The starting design is a nanobody modelled against a DUF4352 domain-containing protein from Streptomyces, where it lies along strands from both ends of the target chain.

Target sequence: MSVTVVSAKYVTPAEVGTTNKPQGQYVELTLTMKDTGKSPARVMTYGNLKWEDSSTAAQDVTTLEGVGTGASLDTEYKPGQSVTGKLVLDVARKGGVLSYTYTEDPDAEAVFKVKLPSA

Starting nanobody: DVQLVESGGGLVQAGGSLRLSCAASGFTFSDYTMYWGRQAPGKGREWVSGISGDELIEAYASSVKGRFTISRDNAKNTLYLQMNNLKPEDTALYYCVKGLPGVLIVNPDLDEFDYWGQGTQVTVSS

Predicted complex (target, then binder):
Amino acid sequence: MSVTVVSAKYVTPAEVGTTNKPQGQYVELTLTMKDTGKSPARVMTYGNLKWEDSSTAAQDVTTLEGVGTGASLDTEYKPGQSVTGKLVLDVARKGGVLSYTYTEDPDAEAVFKVKLPSA
Amino acid sequence: DVQLVESGGGLVQAGGSLRLSCAASGFTFSDYTMYWGRQAPGKGREWVSGISGDELIEAYASSVKGRFTISRDNAKNTLYLQMNNLKPEDTALYYCVKGLPGVLIVNPDLDEFDYWGQGTQVTVSS
Repeated sequence: MSVTVVSAKYVTPAEVGTTNKPQGQYVELTLTMKDTGKSPARVMTYGNLKWEDSSTAAQDVTTLEGVGTGASLDTEYKPGQSVTGKLVLDVARKGGVLSYTYTEDPDAEAVFKVKLPSA
Repeated sequence: DVQLVESGGGLVQAGGSLRLSCAASGFTFSDYTMYWGRQAPGKGREWVSGISGDELIEAYASSVKGRFTISRDNAKNTLYLQMNNLKPEDTALYYCVKGLPGVLIVNPDLDEFDYWGQGTQVTVSS
């Protein structure tokens, strides 16, 4: 899988079309993911994201369902297929690092981290 | 010409730490994703870690997760790998690889890239 961060920005509930208030801070992350291998791959960001910073140990973060526009990143990719999609996350504070664990193959399992914009 | 020169390898006891450096020249370093790979005796090449040119994305193989940290200093054209809690299975020739601009590939086939360092040996004794 290849990963490109298209954008990462802090957003208000109104900007993403929800009346729900965050417990911390909403961040909108736009990624392009592509299957660069020779076999199908599945991405599942739901339930597999953690957030941390220098003062907070890694904690699970929730993606806001049905918020934002565009295709879902959480799908099966055939070789050469790509998706550009958005995630809206409730993180404790501005800054910090998002971590994703890719678990499709335990022997090929990897983690990637995205540094979020500072405050 | 593109040049990549690794340093910082050596002999270390299990549980110890080392910091590797890769000095880069001959290209606009900050535009390119960079990788660390390793090759143990009698084994194929293994991807270890990668970092995007803008430093926004890092990726790690599960075998080094939580123990190794990739970083870069774009002002000094230098890539780093901090290796903590070293194990005998980390013994390998470590080398840096010039990737593509604007994209990080997780678990790439490093043999498909054109530019490699000669490597620095890391030996971890039990």

Residues are numbered sequentially along each chain, not by an antibody scheme. All structures and binding changes here are computed predictions, not measurements.

Backbone hydrogen bonds pair the nanobody's CDR2 residues L56 and E58 with target K115 and K113, and framework Y60 and S62 with target V111 and E109. In CDR3, L104 and V106 pair likewise with target V3 and M1. The binder's I57 rests against target V3, T4 and V5, while its A59, W47, K65 and I105 meet target F112, A110, V111 and S2, respectively.

Each trial mutates the reference, meaning the best nanobody so far, and is compared with it.

Is V103M/L104F expected to be a better binder, a worse one, or equivalent?

Prediction: About equivalent, so the reference stays. In CDR3, M103 grazes only target S2, where valine grazed S2, V3 and T4. F104 loses the backbone bond to target V3, and the nanobody shifts: its L56 pairs with target K113 instead of K115, and its W47 moves from target A110 to A108. The new contacts may compensate for those lost.

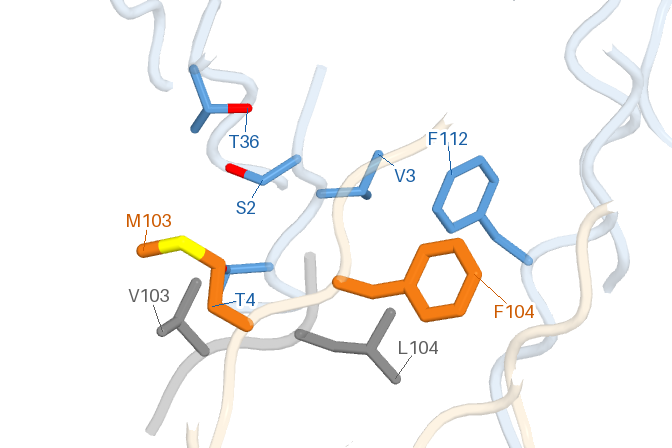
V103M/L104F near target S2, V3, T4 and F112, with old side chains gray, new ones orange and target residues blue. Only one of the repeated predictions is pictured each time, with dashes for its possible hydrogen bonds; the discussion ignores those that don't recur across predictions.

Can I order I105K without expecting to lose binding?

Prediction: No, binding likely drops. Isoleucine lies against target S2, whereas lysine only brushes M1 and S2. A flexible, charged chain probably settles here less readily than a branched hydrophobic one.

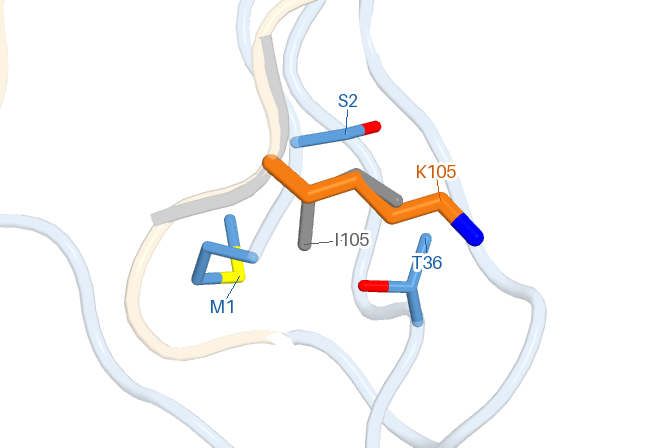
I105K beside target M1, S2 and T36.

Is the modelled interaction likely to be reinforced by E55Q/L104Q?

Prediction: No, likely undermined. CDR2 position 55 hardly reaches target K115 with either residue. Q104 gives up the backbone bond to target V3 for glancing contact with M1, S2 and T36, and the binder's I105 comes away from target S2. This points toward L104Q, though neither mutation is tested alone.

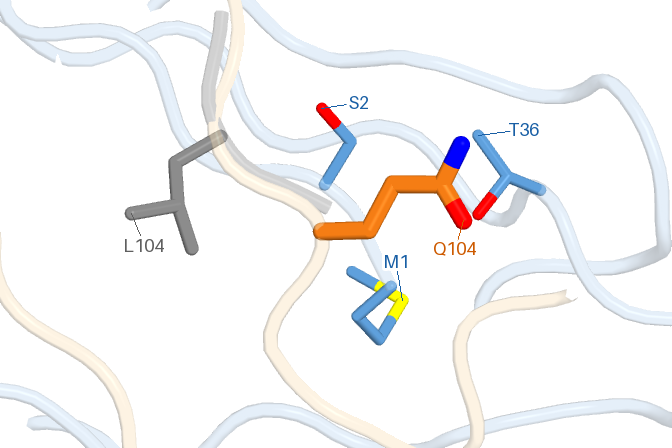
L104Q near target M1, S2 and T36, with the old binder laid onto the new pose.

Could you say whether I57R is a favourable change for predicted binding?

Prediction: No, strongly unfavourable. Isoleucine sits against target V3, T4 and V5, but with arginine no reliable placement of the nanobody emerges. A long, charged side chain probably suits this largely nonpolar patch poorly.

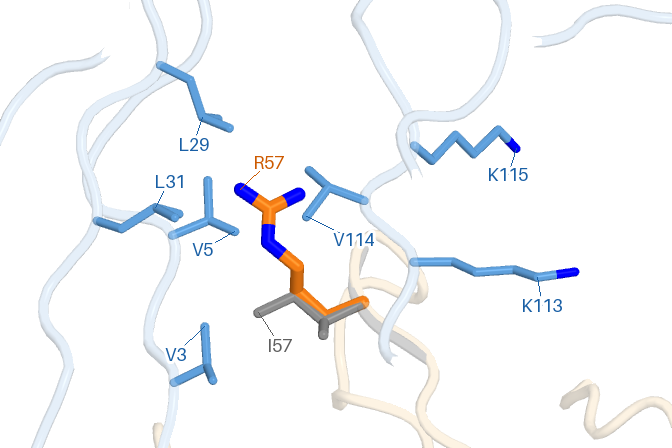
I57R laid onto the reference pose, near target V3, V5, L29, L31 and V114.

Does the L56F/V103L variant lose predicted affinity?

Prediction: Yes, affinity is lost. F56 keeps the backbone bond to target K115, while the light contact at position 103 narrows to target T4. Elsewhere, the binder's S62 loses its backbone pairing with target E109, and I105 its packing against target S2. The cost cannot be divided between the mutations.

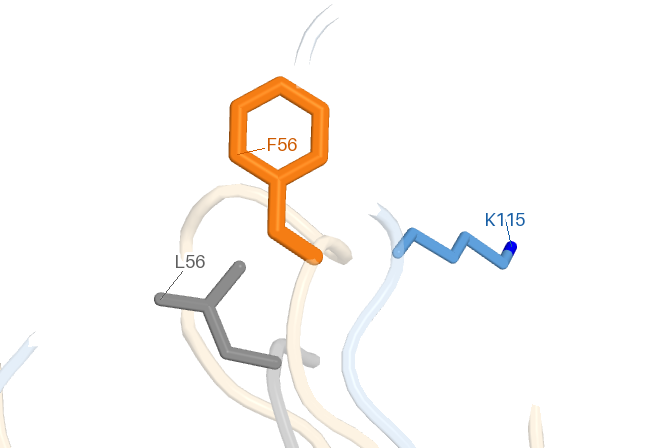
L56F beside target K115.

How does L104F fare alone in the model: better, worse, or equivalent?

Prediction: Worse. The backbone bond to target V3 survives, and the only loss is framework Y60's packing against target K113, which hardly explains the result. Since V103M/L104F holds level, M103 appears to offset the phenylalanine in that pairing.

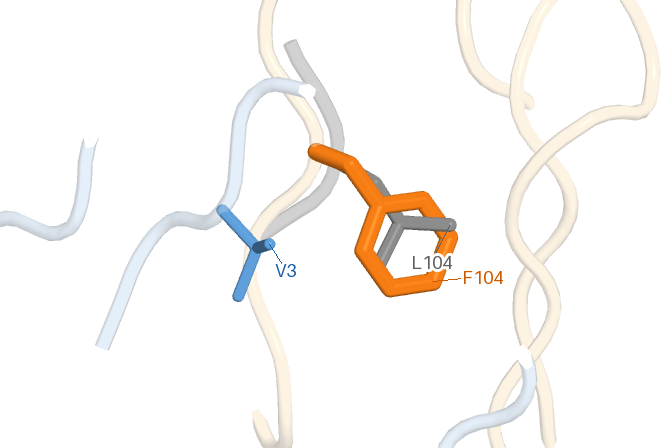
L104F beside target V3.

Can I order L104Y and expect binding to hold?

Prediction: No, binding likely drops sharply. Where leucine pairs with target V3, tyrosine leaves the whole pose uncertain. Together with L104F, this suggests that aromatic bulk is awkward here, even though the contact runs through the backbone.

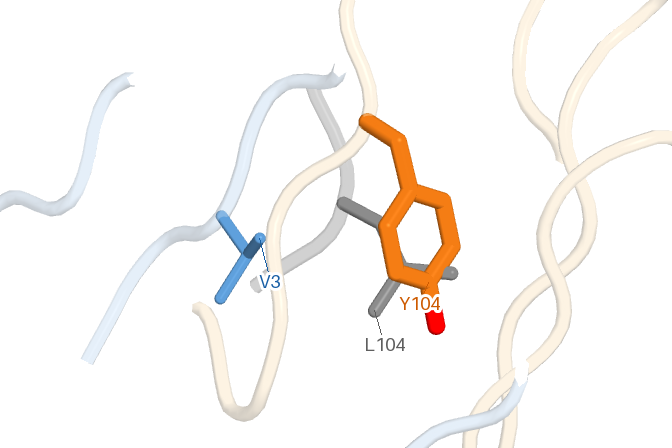
L104Y beside target V3.

Is L56Y/G102P likely to reinforce the computed interaction?

Prediction: No, it likely undermines it. Y56 retains the backbone bond to target K115. In CDR3, P102 loses glycine's faint contact with target T4, and I105 no longer rests on target S2. Proline may restrict the loop's shape, but its effect is not isolated.

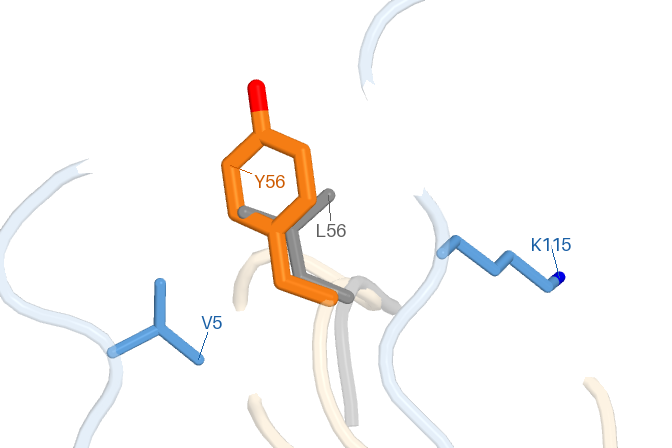
L56Y near target V5 and K115.

Could you tell me whether A59H favours binding in the model?

Prediction: No, it is highly unfavourable. Alanine's methyl group meets target F112, and the histidine variant finds no convincing pose. Position 59 lies between two binder residues that pair with the target backbone, so there is probably little room for a ring.

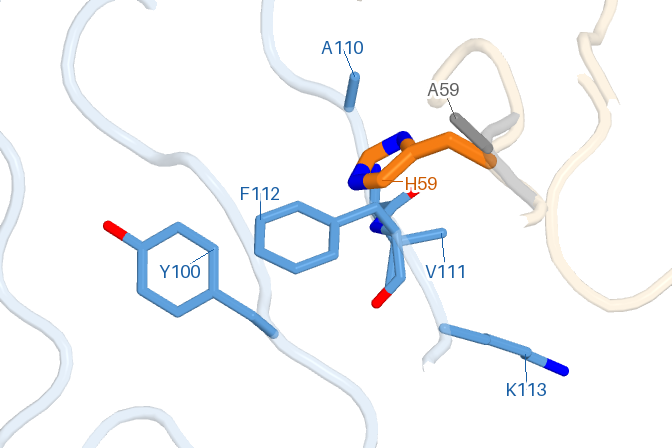
A59H laid onto the reference pose, near target Y100, V111 and F112.

Is E55P/I57L expected to lose affinity?

Prediction: No, affinity is roughly preserved, and the reference is unchanged. P55, like glutamate, only skims target K115. L57 keeps the contacts with target V3, T4 and V5 and adds V114, suggesting that this patch accepts another aliphatic residue of the same size.

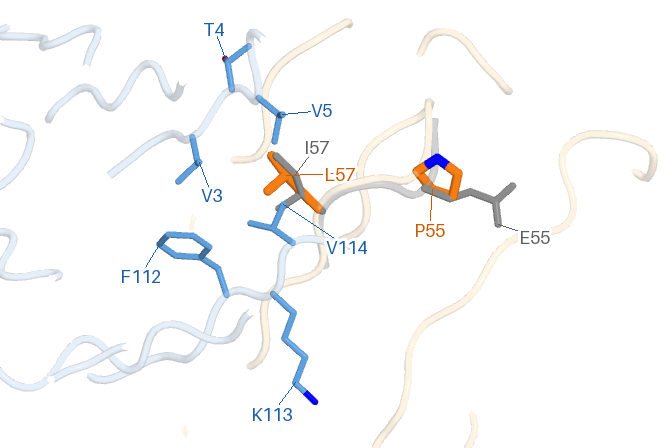
E55P/I57L with target V3, T4, V5 and V114.

Would you expect V106E to bind better, worse, or equally well?

Prediction: Far worse. Valine's backbone bonds to target M1, but the glutamate variant cannot be placed with confidence. Target V3, Y102 and F112 lie nearby, so the likely difficulty is burying a charge among hydrophobic groups.

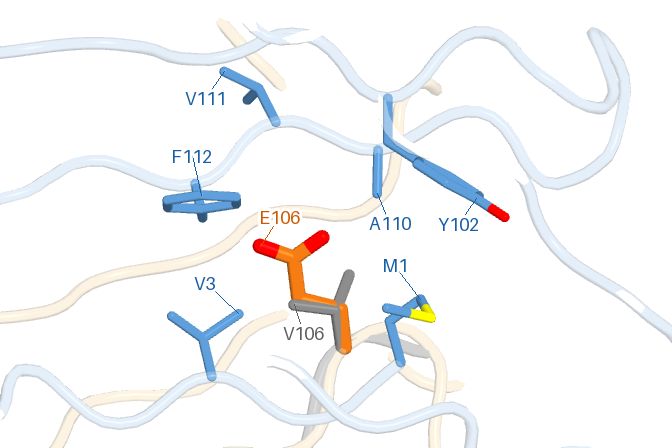
V106E laid onto the reference pose, near target M1, V3, Y102 and F112.

Can I order A59V without risking predicted binding?

Prediction: No, binding likely falls steeply. Valine is hydrophobic, yet replacing the alanine against target F112 again leaves no dependable pose. With histidine faring similarly, size looks like the constraint.

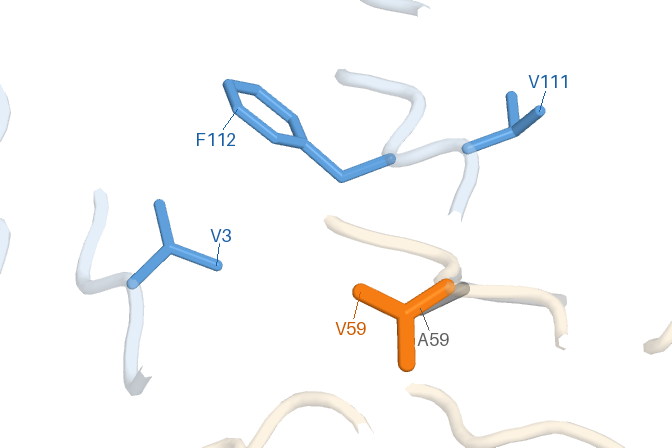
A59V near target V3, V111 and F112.

Is the interaction likely to be reinforced by I57W in the model?

Prediction: No, likely severely undermined. Isoleucine's fit against target V3, T4 and V5 gives way to an uncertain placement. Leucine is tolerated here while arginine and tryptophan are not, so the patch seems to need modest size as well as hydrophobicity.

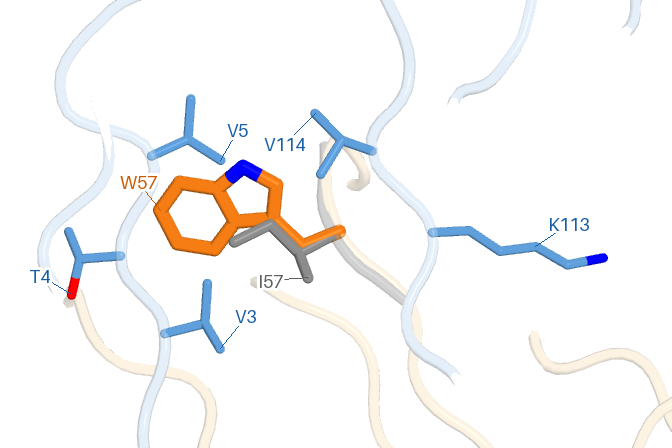
I57W laid onto the reference pose, near target V3, T4, V5 and V114.

Could you say whether V106I is favourable for computed binding?

Prediction: Yes, favourable, and it is carried into the new reference. I106 keeps the backbone bond to target M1 and now presses against V3 and F112, although the binder's I105 loses its packing on target S2. The extra carbon plausibly fills nonpolar space, consistent with glutamate's poor showing here.

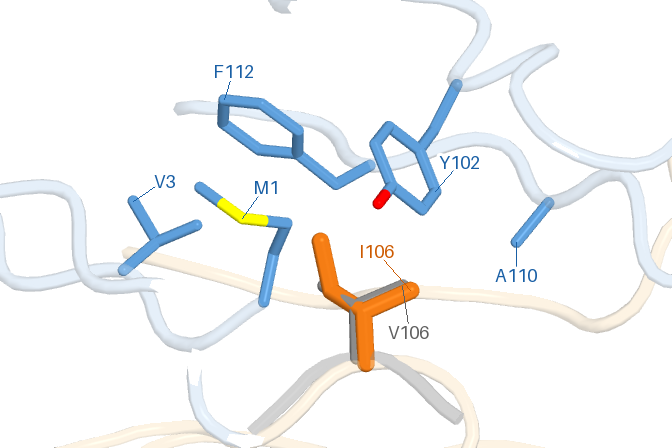
V106I among target M1, V3, Y102, A110 and F112.

Does adding V103L cost predicted affinity?

Prediction: Yes, affinity is lost, so the reference keeps valine. Leucine trades light contact with target S2, V3 and T4 for closer packing against S2. The contacts do not explain the drop.

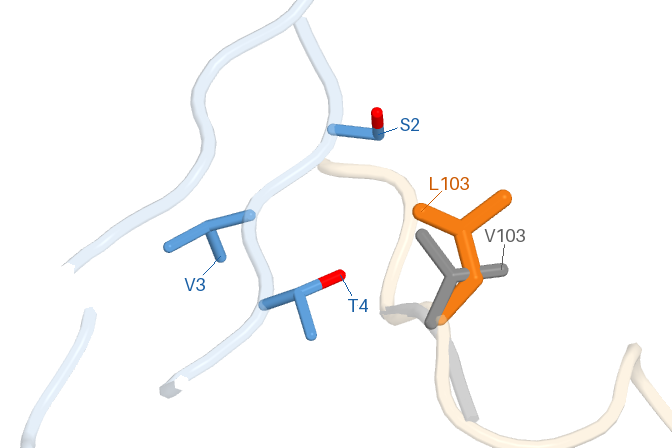
V103L beside target S2, V3 and T4.

Is V103N/N107Y modelled as a better binder, a worse one, or equivalent?

Prediction: Better, and both mutations join the reference. N103 settles against target S2, which valine only grazed. Farther along CDR3, N107 scarcely reaches target A108, whereas Y107 lies against A108 and E109 and hydrogen-bonds to the E109 backbone.

The surrounding binder residues adjust: I57 exchanges target T4 for V114, I105 regains target S2, I106 trades packing on target V3 for M1, and S62 loses its side-chain bond to the backbone of target E109. Tyrosine's reach into this target loop is an appealing explanation, but neither mutation can be credited alone.

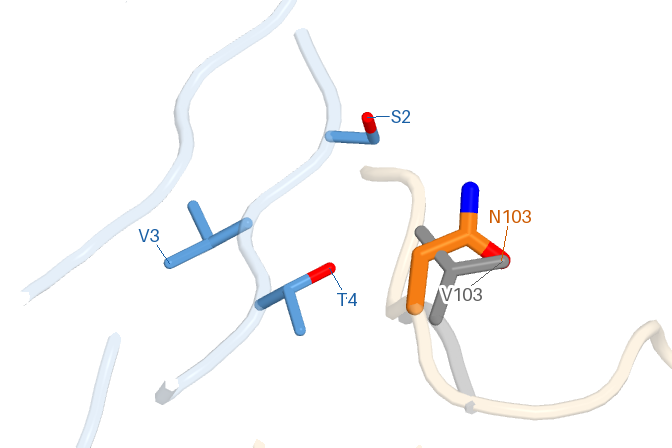
V103N beside target S2, V3 and T4.

The best design overall is V103N/V106I/N107Y. It is predicted to bind far better than the start, with moderate confidence in the modelled interface.

Final nanobody: DVQLVESGGGLVQAGGSLRLSCAASGFTFSDYTMYWGRQAPGKGREWVSGISGDELIEAYASSVKGRFTISRDNAKNTLYLQMNNLKPEDTALYYCVKGLPGNLIIYPDLDEFDYWGQGTQVTVSS

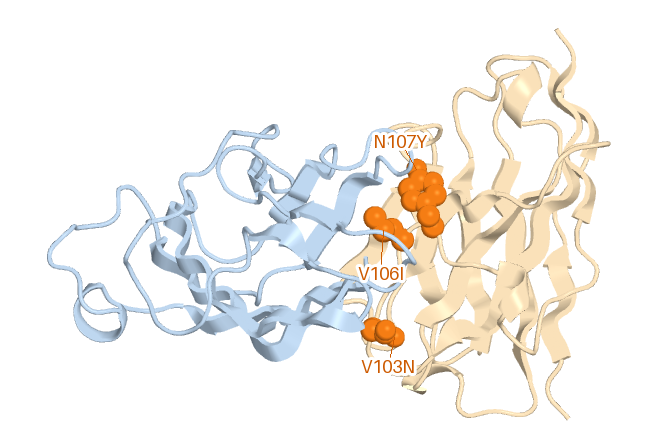
The whole final complex, with the target pale blue, the binder pale orange and the V103N/V106I/N107Y side chains as orange spheres.

Against this target, the predictions favour a binder that keeps its backbone pairing on both sides: positions 56, 58, 60 and 62 with target K115, K113, V111 and E109, and positions 104 and 106 with target V3 and M1. In CDR2, they favour a small alanine at 59 against target F112 and a medium aliphatic residue at 57. In CDR3, they favour keeping L104 and I105, placing isoleucine at 106, where it ends up against target M1, Y102, A110 and F112, and combining N103 with Y107 to meet target S2 and the A108–E109 loop.

They most strongly disfavour larger residues at 59, arginine or tryptophan at 57, tyrosine at 104 and a negative charge at 106. L104F, I105K and V103L, each on its own, are also best avoided.